# Nanobody edits at the surface of a STAS-like domain

The target is a STAS-like domain-containing protein from Bacillota, and the sequence used may represent one domain of it. The site combines helical surface with adjoining loops.

Target sequence: MNNSNSIKLVFDKTITRLAGYPYGEEIYEKQVKDHIDIQKPCTIYFPKNIESIASSFVQGFFSQIIDIIGFQGIEDNISIVSSSEELSEEILKMLI

Starting nanobody (VHH, 122 residues): QVQLVESGGGVVQAGGSLRLSCAASGSTDGIFLSAWYRQAPGNVRRLVAAIAAKSGITNYEDSVRGRFTISRDNAENTVSLQMNSLKPEDTAIYYCNVKYDDPARGDDGESWGQGTQVTVSS

Co-folded model of the target and the binder:
């Protein structure tokens, strides 16, 4: 099913863990920033090969999003879909 | 690796104020998150306040919101916790915590201070 205002993140298929603050910033800037409207409800998909995500990546990835819409904006607008519901919840907890 | 030294703890009467300070040294360039945790006797260590080092965004435990202020001095690699209107339930050991990019590990690093006691008498 194709959702408008969504993005499927792309990573090398051999990568299972994401880490690094600058890497998180880069993925946001290259894959998300100009491709969805974060001021409206949107969904960000992490592919199934990503099994875990470090706090540094989450902080870097969401840094510009928080500046634009705040924590409340993330709760209101951003849905995370990943390899598991547990990982999706963990990502949101790493925001701070 | 990052080393942390806390200071500013002590004994204060209810309604008083204290300012905790945490100085970071070592490979500090990669720090992305600084926080204060506390642990009261018989309880688990819990987050009190956090500040994102680059964006400056803060978050607080509900019980301290409006009374405590976390701040960061990037030039001195120091994070502080201003604690106002202190209550006996704020009595705890307060721990400084940082998370950082650790290029040698290719993953996050984390460091804790040894803790500083805060005691609030009624």
């Amino acid at each position: 099913m194709n959702n408008s205002n969504s993005i499927k993140l792309v990573f090398d298929k051999t990568i299972t863990r994401l880490a690094g603050y600058p890497y998180g910033e880069e993925i946001y800037e290259k894959q998300v920033k100009d491709h969805i409207d974060i001021q409206k409800p949107c969904t960000i998909y992490f592919p199934k090969n990503i099994e875990s995500i470090a706090s540094s990546f989450v902080q870097g990835f969401f840094s510009q999003i928080i500046d634009i819409i705040g924590f409340q904006g993330i709760e209101d607008n951003i849905s995370i879909v990943s390899s598991s519901e547990e990982l999706s919840e963990e990502i949101l907890k790493m925001l701070i | 690796q990052v080393q942390l030294v806390e200071s500013g703890g002590g004994v204060v009467q209810a309604g008083g104020s204290l300012r905790l300070s945490c100085a970071a040294s070592g490979s500090t360039d990669g720090i992305f998150l600084s926080a204060w945790y506390r642990q009261a006797p018989g309880n688990v260590r819990r987050l009190v306040a956090a500040i994102a080092a680059k964006s400056g965004i803060t978050n607080y435990e509900d019980s301290v919101r409006g009374r405590f202020t976390i701040s960061r001095d990037n030039a001195e690699n120091t994070v502080s916790l201003q604690m106002n209107s202190l209550k006996p339930e704020d009595t705890a050991i307060y721990y400084c915590n940082v998370k950082y990019d650790d290029p040698a590990r290719g993953d996050d690093g984390e460091s804790w201070g040894q803790g500083t006691q805060v005691t609030v008498s009624s």

Numbering runs sequentially along each chain, without an antibody scheme. Every structure and binding outcome here is computed, and none is measured.

In the starting model, binder Phe32 in CDR1 packs against target Tyr21, Ser55, Ser56 and Gln59. In CDR2, binder Lys54, Ile57 and Asn59 rest on target Tyr21, Ile66 and Ile96, respectively. CDR3 supplies polar contacts through Asp101, Asp107 and Asp108. All edits are to the binder, and each mutant is built on and compared with the baseline, the best design so far.

## The surface around target Tyr21, Ser55 and Ser56

With p.Thr58Ile + p.Lys99Trp, predicted binding is greatly reduced. Binder Thr58 in CDR2 has no steady target contact, and Lys99 in CDR3 only grazes target Ser55. The mutant cannot be placed confidently on the target. A bulky indole may crowd the neighbouring contacts, but the two edits are not separated.

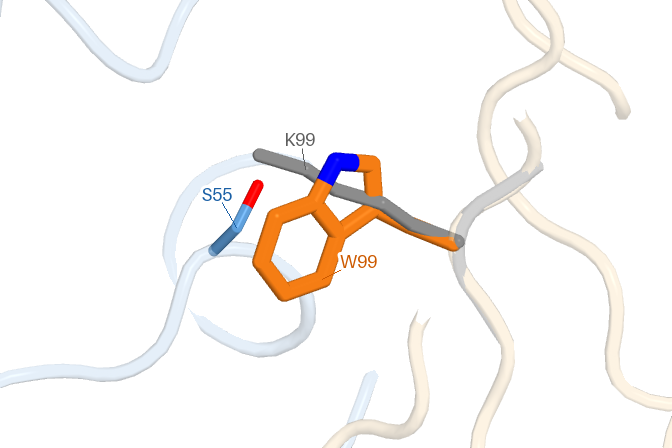
Binder p.Lys99Trp is overlaid on the baseline pose near target Ser55, with the old side chain gray, the new one orange and target residues blue. Only one of the repeated predictions is pictured each time, with dashes for its possible hydrogen bonds; the text follows the consensus of the predictions, so the two can differ.

Predicted affinity falls steeply for p.Phe32Gly + p.Ile51Tyr + p.Gly106Thr, and no reliable pose emerges. Glycine removes the ring that covers target Tyr21, Ser55, Ser56 and Gln59, a plausible cause of the drop. Binder Ile51 has no steady contact and Gly106 only brushes target Ala19, although larger residues there could disturb the loops.

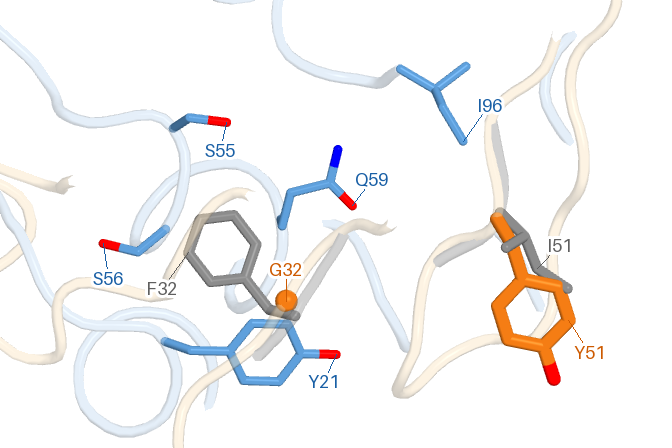
Binder p.Phe32Gly + p.Ile51Tyr is overlaid on the baseline pose beside target Tyr21, Ser55, Ser56, Gln59 and Ile96.

The mutant p.Lys54Glu + p.Asp101Gly + p.Asp108Ala has much lower predicted affinity and no dependable placement. In the baseline, binder Asp101 hydrogen-bonds to the backbone of target Tyr21, while Asp108 bonds to the backbone of target Ser55 and Ser56 and to the Ser56 side chain. Glycine and alanine lack the carboxylates for these bonds. The charge of binder residue 54, beside target Tyr21, is also reversed.

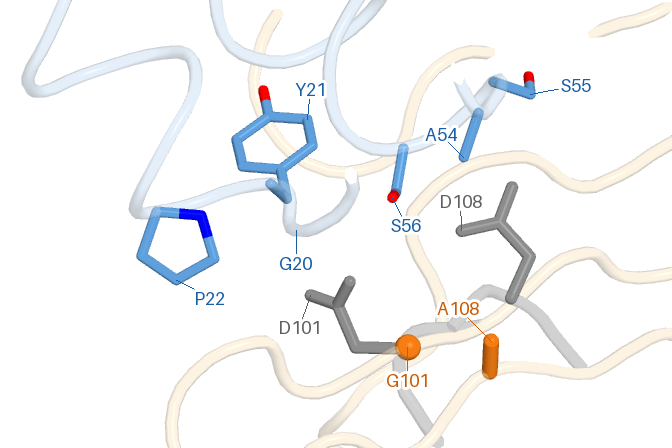
Binder p.Asp108Ala + p.Asp101Gly is overlaid on the baseline pose near target Tyr21, Ser55 and Ser56.

For p.Leu33Ile + p.Lys99Ala + p.Asp108Gly, predicted binding is again sharply reduced, leaving the pose uncertain. Binder Leu33 lies at the edge of contact with target Gln59 and Ile96, and Lys99 is similarly marginal. Loss of the Asp108 hydrogen bonds to the target serines is therefore the likeliest explanation.

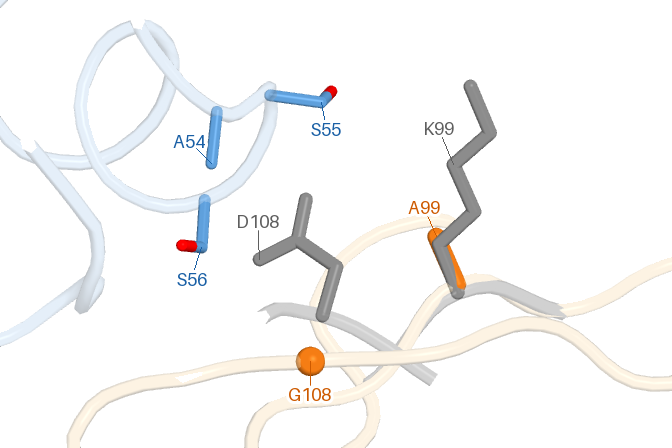
Binder p.Asp108Gly + p.Lys99Ala is overlaid on the baseline pose near target Ala54, Ser55 and Ser56.

Combining p.Ile57Ala + p.Lys99Gln + p.Ala104Pro lowers predicted affinity by a wide margin, with no convincing complex. Alanine removes most of the side chain that packs against target Ile66. Binder Ala104 has no steady contact, but proline could restrict the shape of CDR3, and the role of Gln99 is unresolved.

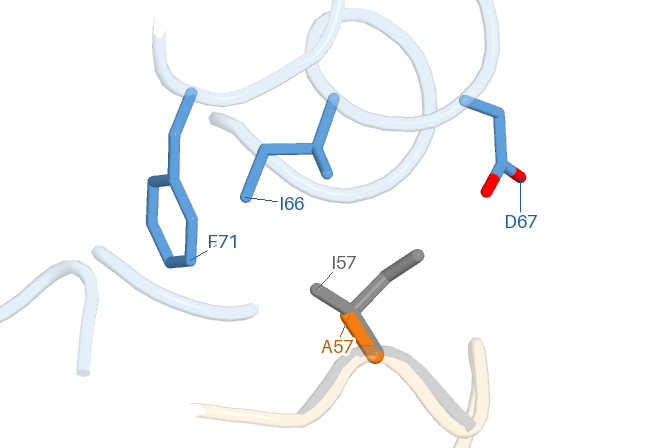
Binder p.Ile57Ala is overlaid on the baseline pose beside target Ile66, Asp67 and Phe71.

With p.Phe32Ile + p.Leu33Ile + p.Lys99Leu, predicted binding is essentially unchanged. Binder Ile32 keeps the packing on target Ser55 and Ser56 but loses Tyr21 and Gln59. Meanwhile, binder Ile33 settles against target Ile96, Asp101 gains packing on target Ser56, and Leu99 grazes target Ser55 as lysine does. These gains may offset the missing ring. Lysine at 99 is evidently dispensable in this combination, but the starting design remains the baseline.

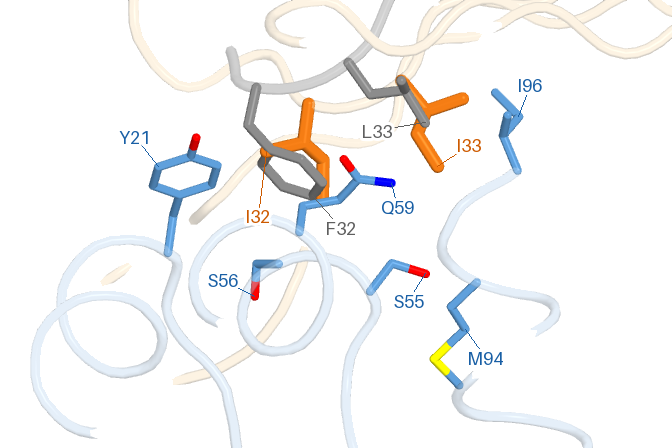
Binder p.Phe32Ile + p.Leu33Ile is shown with target Tyr21, Ser55, Ser56, Gln59 and Ile96.

Predicted affinity stays about level for p.Ala50Pro + p.Ala52Val + p.Asp101Tyr. Binder residue 101 trades its hydrogen bond to the target Tyr21 backbone for packing on target Ala19, Gly20 and Ser56, so a flat ring may compensate for a polar contact. In CDR2, Pro50 comes just within reach of target Ile96, and Val52 adds a faint contact with target Leu95 to that with Gln59. These edits are not retained.

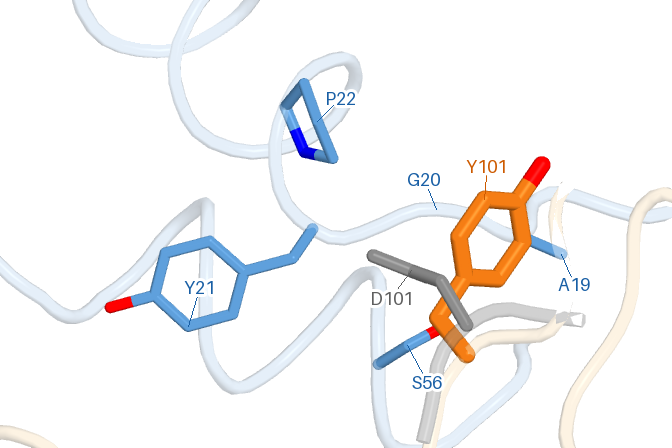
Binder p.Asp101Tyr is shown with target Ala19, Gly20, Tyr21 and Ser56.

## The target Phe71 patch, the Arg17 loop and the surface between

With p.Ala53Val + p.Ile57Thr + p.Gly106Asn, predicted binding is improved. Binder residue 57 moves from target Ile66 to Phe71 and Ile96, where the compact, branched threonine may fit more closely. Residue 106, previously only brushing target Ala19, now hydrogen-bonds through its backbone to target Arg17, and binder Asp108 gains a bond to the target Ser55 side chain. Residue 53 has no steady contact before or after. No single edit can be credited, and all three enter the baseline.

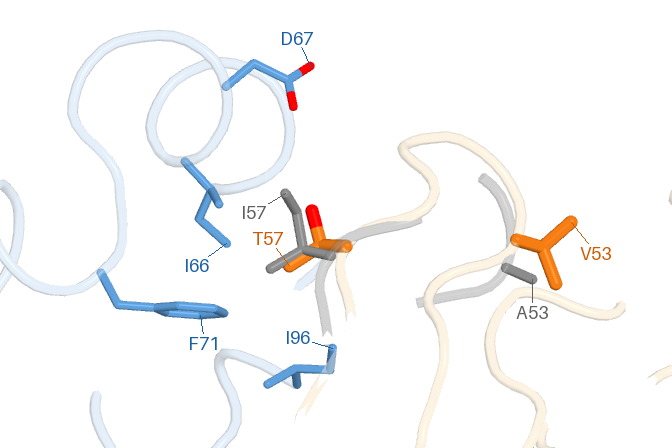
Binder p.Ile57Thr + p.Ala53Val is shown with target Ile66, Asp67, Phe71 and Ile96.

Predicted affinity is far lower for p.Phe32Thr + p.Thr57Lys + p.Asp101Lys, which has no trustworthy pose. Threonine offers much less surface than the binder Phe32 ring, and Lys57 brings a charge to the nonpolar target Phe71 and Ile96. Lys101 cannot accept the hydrogen bond from the target Tyr21 backbone. Any of these changes could contribute.

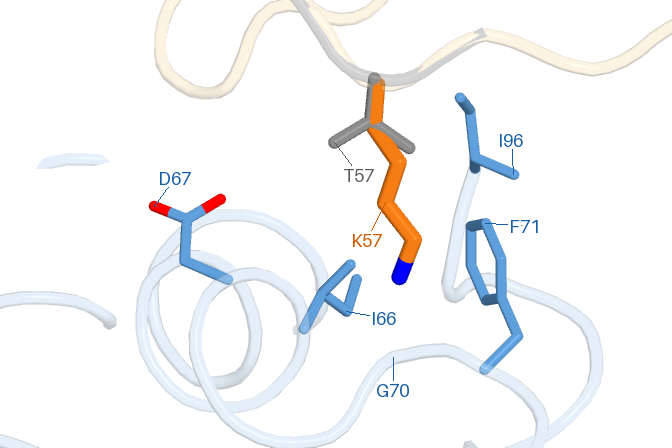
Binder p.Thr57Lys is overlaid on the baseline pose near target Ile66, Asp67, Phe71 and Ile96.

The pair p.Phe32Ala + p.Asp101Asn also greatly reduces predicted binding and leaves the placement unresolved. Both binder positions contact target Tyr21 in the baseline. Asparagine can still accept a hydrogen bond, whereas alanine preserves little of the ring's packing, so the edit at 32 is the more likely cause.

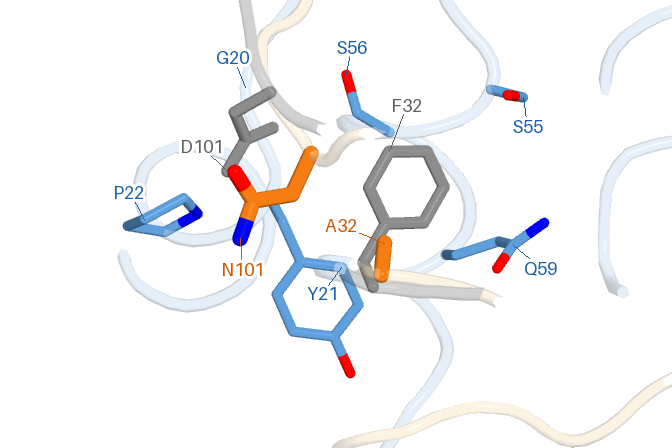
Binder p.Phe32Ala + p.Asp101Asn is overlaid on the baseline pose near target Tyr21, Ser55, Ser56 and Gln59.

For p.Ala52Tyr + p.Asp101Tyr + p.Asp108Asn, predicted affinity falls sharply, without a confident pose. Tyr101 is tolerated in an earlier mutant, which shifts suspicion to the other edits. Asn108 keeps the size of aspartate but replaces an acceptor oxygen with a donor group, potentially upsetting the bonds to target Ser55 and Ser56. Tyr52 adds bulk where alanine only skims target Ile96.

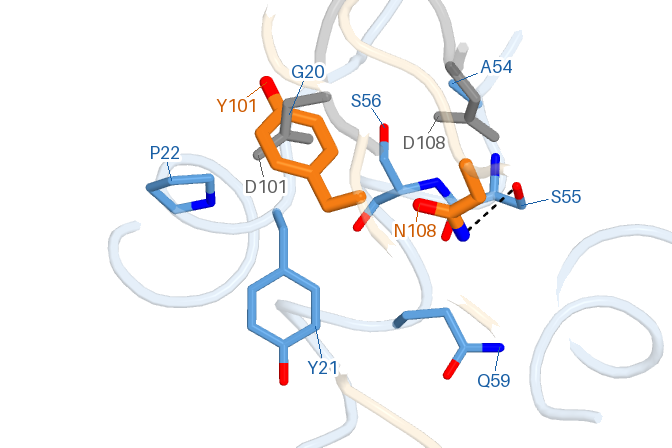
Binder p.Asp108Asn + p.Asp101Tyr is shown with target Tyr21, Ser55, Ser56 and Gln59.

Introducing p.Ala50Asp + p.Asn106Asp gives much lower predicted affinity and no settled complex. Binder Asn106 bonds to target Arg17 through its backbone, which aspartate shares, so that contact does not readily explain the result. Asp50 may bury a charge near target Ile96, which Ala50 lightly touches, or Asp106 may repel the binder's adjacent aspartates.

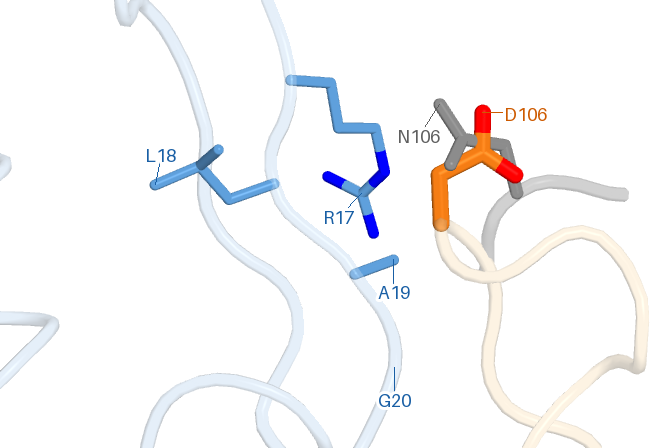
Binder p.Asn106Asp is overlaid on the baseline pose beside target Arg17, Leu18, Ala19 and Gly20.

## CDR2 along the target Ser63 helix, and the CDR3 aspartates

With p.Ser55Asn + p.Thr58Ile, predicted affinity rises. Binder Ser55 scarcely reaches target Asp67, whereas the longer asparagine hydrogen-bonds to both Asp67 and the backbone of target Ser63. Binder residue 58 remains at the fringe of target Phe71 and Ile96. The contacts point to Asn55, although it is not tested alone, and both edits join the baseline. The tolerance of Ile58 here also suggests that Trp99 accounts for the first mutant's decline.

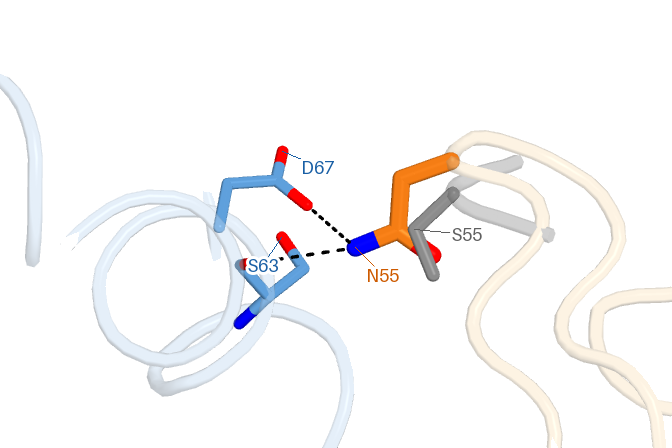
Binder p.Ser55Asn is shown with target Ser63 and Asp67.

Predicted binding is severely reduced by p.Phe32Leu + p.Asp107Leu + p.Asp108Arg, and the pose becomes unreliable. Leu107 cannot form the salt bridge to target Arg17, and Arg108 puts a long, positive hydrogen-bond donor where a short acceptor meets target Ser55 and Ser56. These changes probably outweigh the milder exchange of the binder Phe32 ring for leucine.

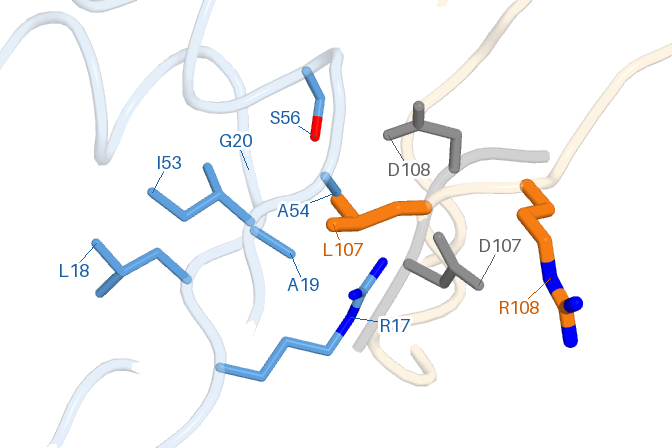
Binder p.Asp108Arg + p.Asp107Leu is overlaid on the baseline pose near target Arg17, Ala54 and Ser56.

For p.Lys54Arg + p.Asn55Leu + p.Asn106Met, predicted affinity is lower. In the current baseline, binder Lys54 packs on target Tyr21 and Glu25 and forms a salt bridge with Glu25, but arginine keeps only the Tyr21 packing. Leu55 exchanges the asparagine's hydrogen bonds for packing on target Gln59, Ser63, Ile66 and Leu95. Met106 loses the bond to target Arg17 and merely grazes Ala19.

Elsewhere, binder Thr57 gains a hydrogen bond to the target Leu95 backbone, while Asp108 loses its bond to the target Ser55 side chain and its packing on Ser56. The new contacts apparently do not make up for the polar ones lost.

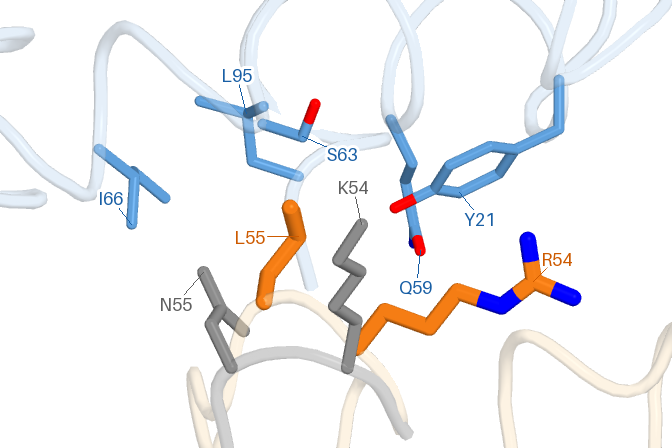
Binder p.Asn55Leu + p.Lys54Arg is shown with the baseline overlaid on the mutant's pose, near target Tyr21, Gln59, Ser63, Ile66 and Leu95.

The mutant p.Asn55Ser + p.Thr57Trp has far lower predicted affinity. Binder residue 55 loses its hydrogen bonds and is left in faint contact with target Ser63 and Asp67. Trp57 keeps target Phe71 but packs on Ile66 in place of Ile96. Because earlier baselines accommodate serine at 55, the size of the drop suggests that the bulky tryptophan also contributes.

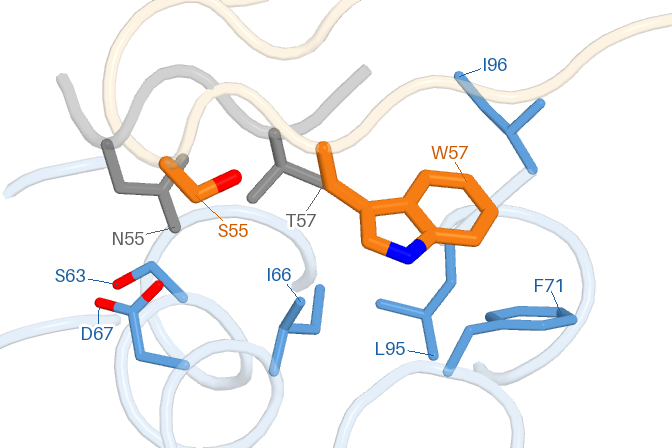
Binder p.Thr57Trp + p.Asn55Ser is shown with target Ser63, Ile66, Asp67, Phe71 and Ile96.

With p.Asp101Thr + p.Asp107Gln, predicted binding is greatly reduced, and no credible placement is found. Binder Asp101 both packs on target Tyr21 and bonds to its backbone in this baseline, and threonine may not reach as far. Neutral glutamine cannot pair charges with target Arg17. Since residue 101 can lose its charge in the earlier Tyr101 mutant with unchanged predicted binding, the salt bridge may be the greater loss.

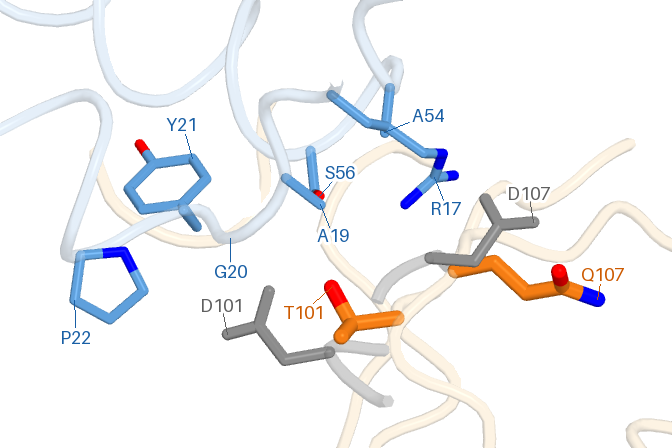
Binder p.Asp101Thr + p.Asp107Gln is overlaid on the baseline pose near target Arg17, Tyr21 and Ser56.

## The whole interface

The best design carries p.Ala53Val + p.Ser55Asn + p.Ile57Thr + p.Thr58Ile + p.Gly106Asn. Its predicted affinity is far higher than that of the start, and its interface is modelled with confidence.

Final sequence: QVQLVESGGGVVQAGGSLRLSCAASGSTDGIFLSAWYRQAPGNVRRLVAAIAVKNGTINYEDSVRGRFTISRDNAENTVSLQMNSLKPEDTAIYYCNVKYDDPARNDDGESWGQGTQVTVSS

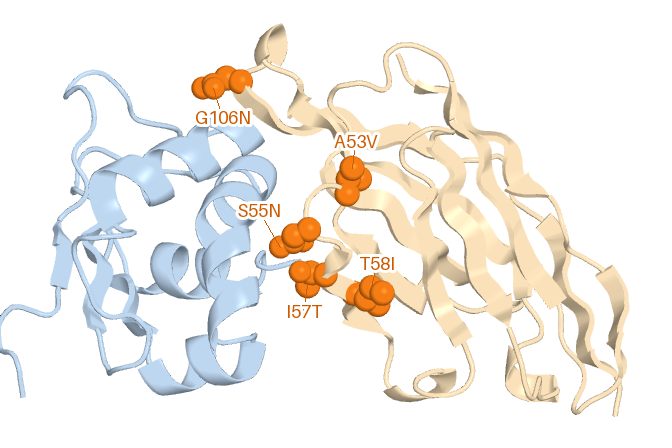
The final complex is shown with the target pale blue, the binder pale orange and side chains that differ from the start as orange spheres.

The predictions favor a binder that pairs nonpolar packing with well-placed polar groups, though the combined edits make each assignment an inference. In CDR3, they favor aspartate at 108 for target Ser55 and Ser56, and aspartate at 107 for target Arg17. Every mutant replacing either has much lower predicted affinity. Binder Asn106 adds a backbone bond to target Arg17, and Asp101 suits the target Tyr21 backbone, with tyrosine tolerated in one combination.

In CDR1, binder position 32 appears to need a sizeable hydrophobic side chain, with phenylalanine covering more of the target than isoleucine. In CDR2, the models favor lysine at 54 for target Tyr21 and Glu25, asparagine at 55 for target Ser63 and Asp67, and compact threonine at 57 for target Phe71 and Ile96. Binder Leu33 and Asn59 complete the packing on target Ile96.

The predictions weigh against small residues at binder position 32, against alanine, lysine or tryptophan at 57, against added charge near target Ile96, and against trading the polar contacts of residues 55, 107 and 108 for hydrophobic bulk.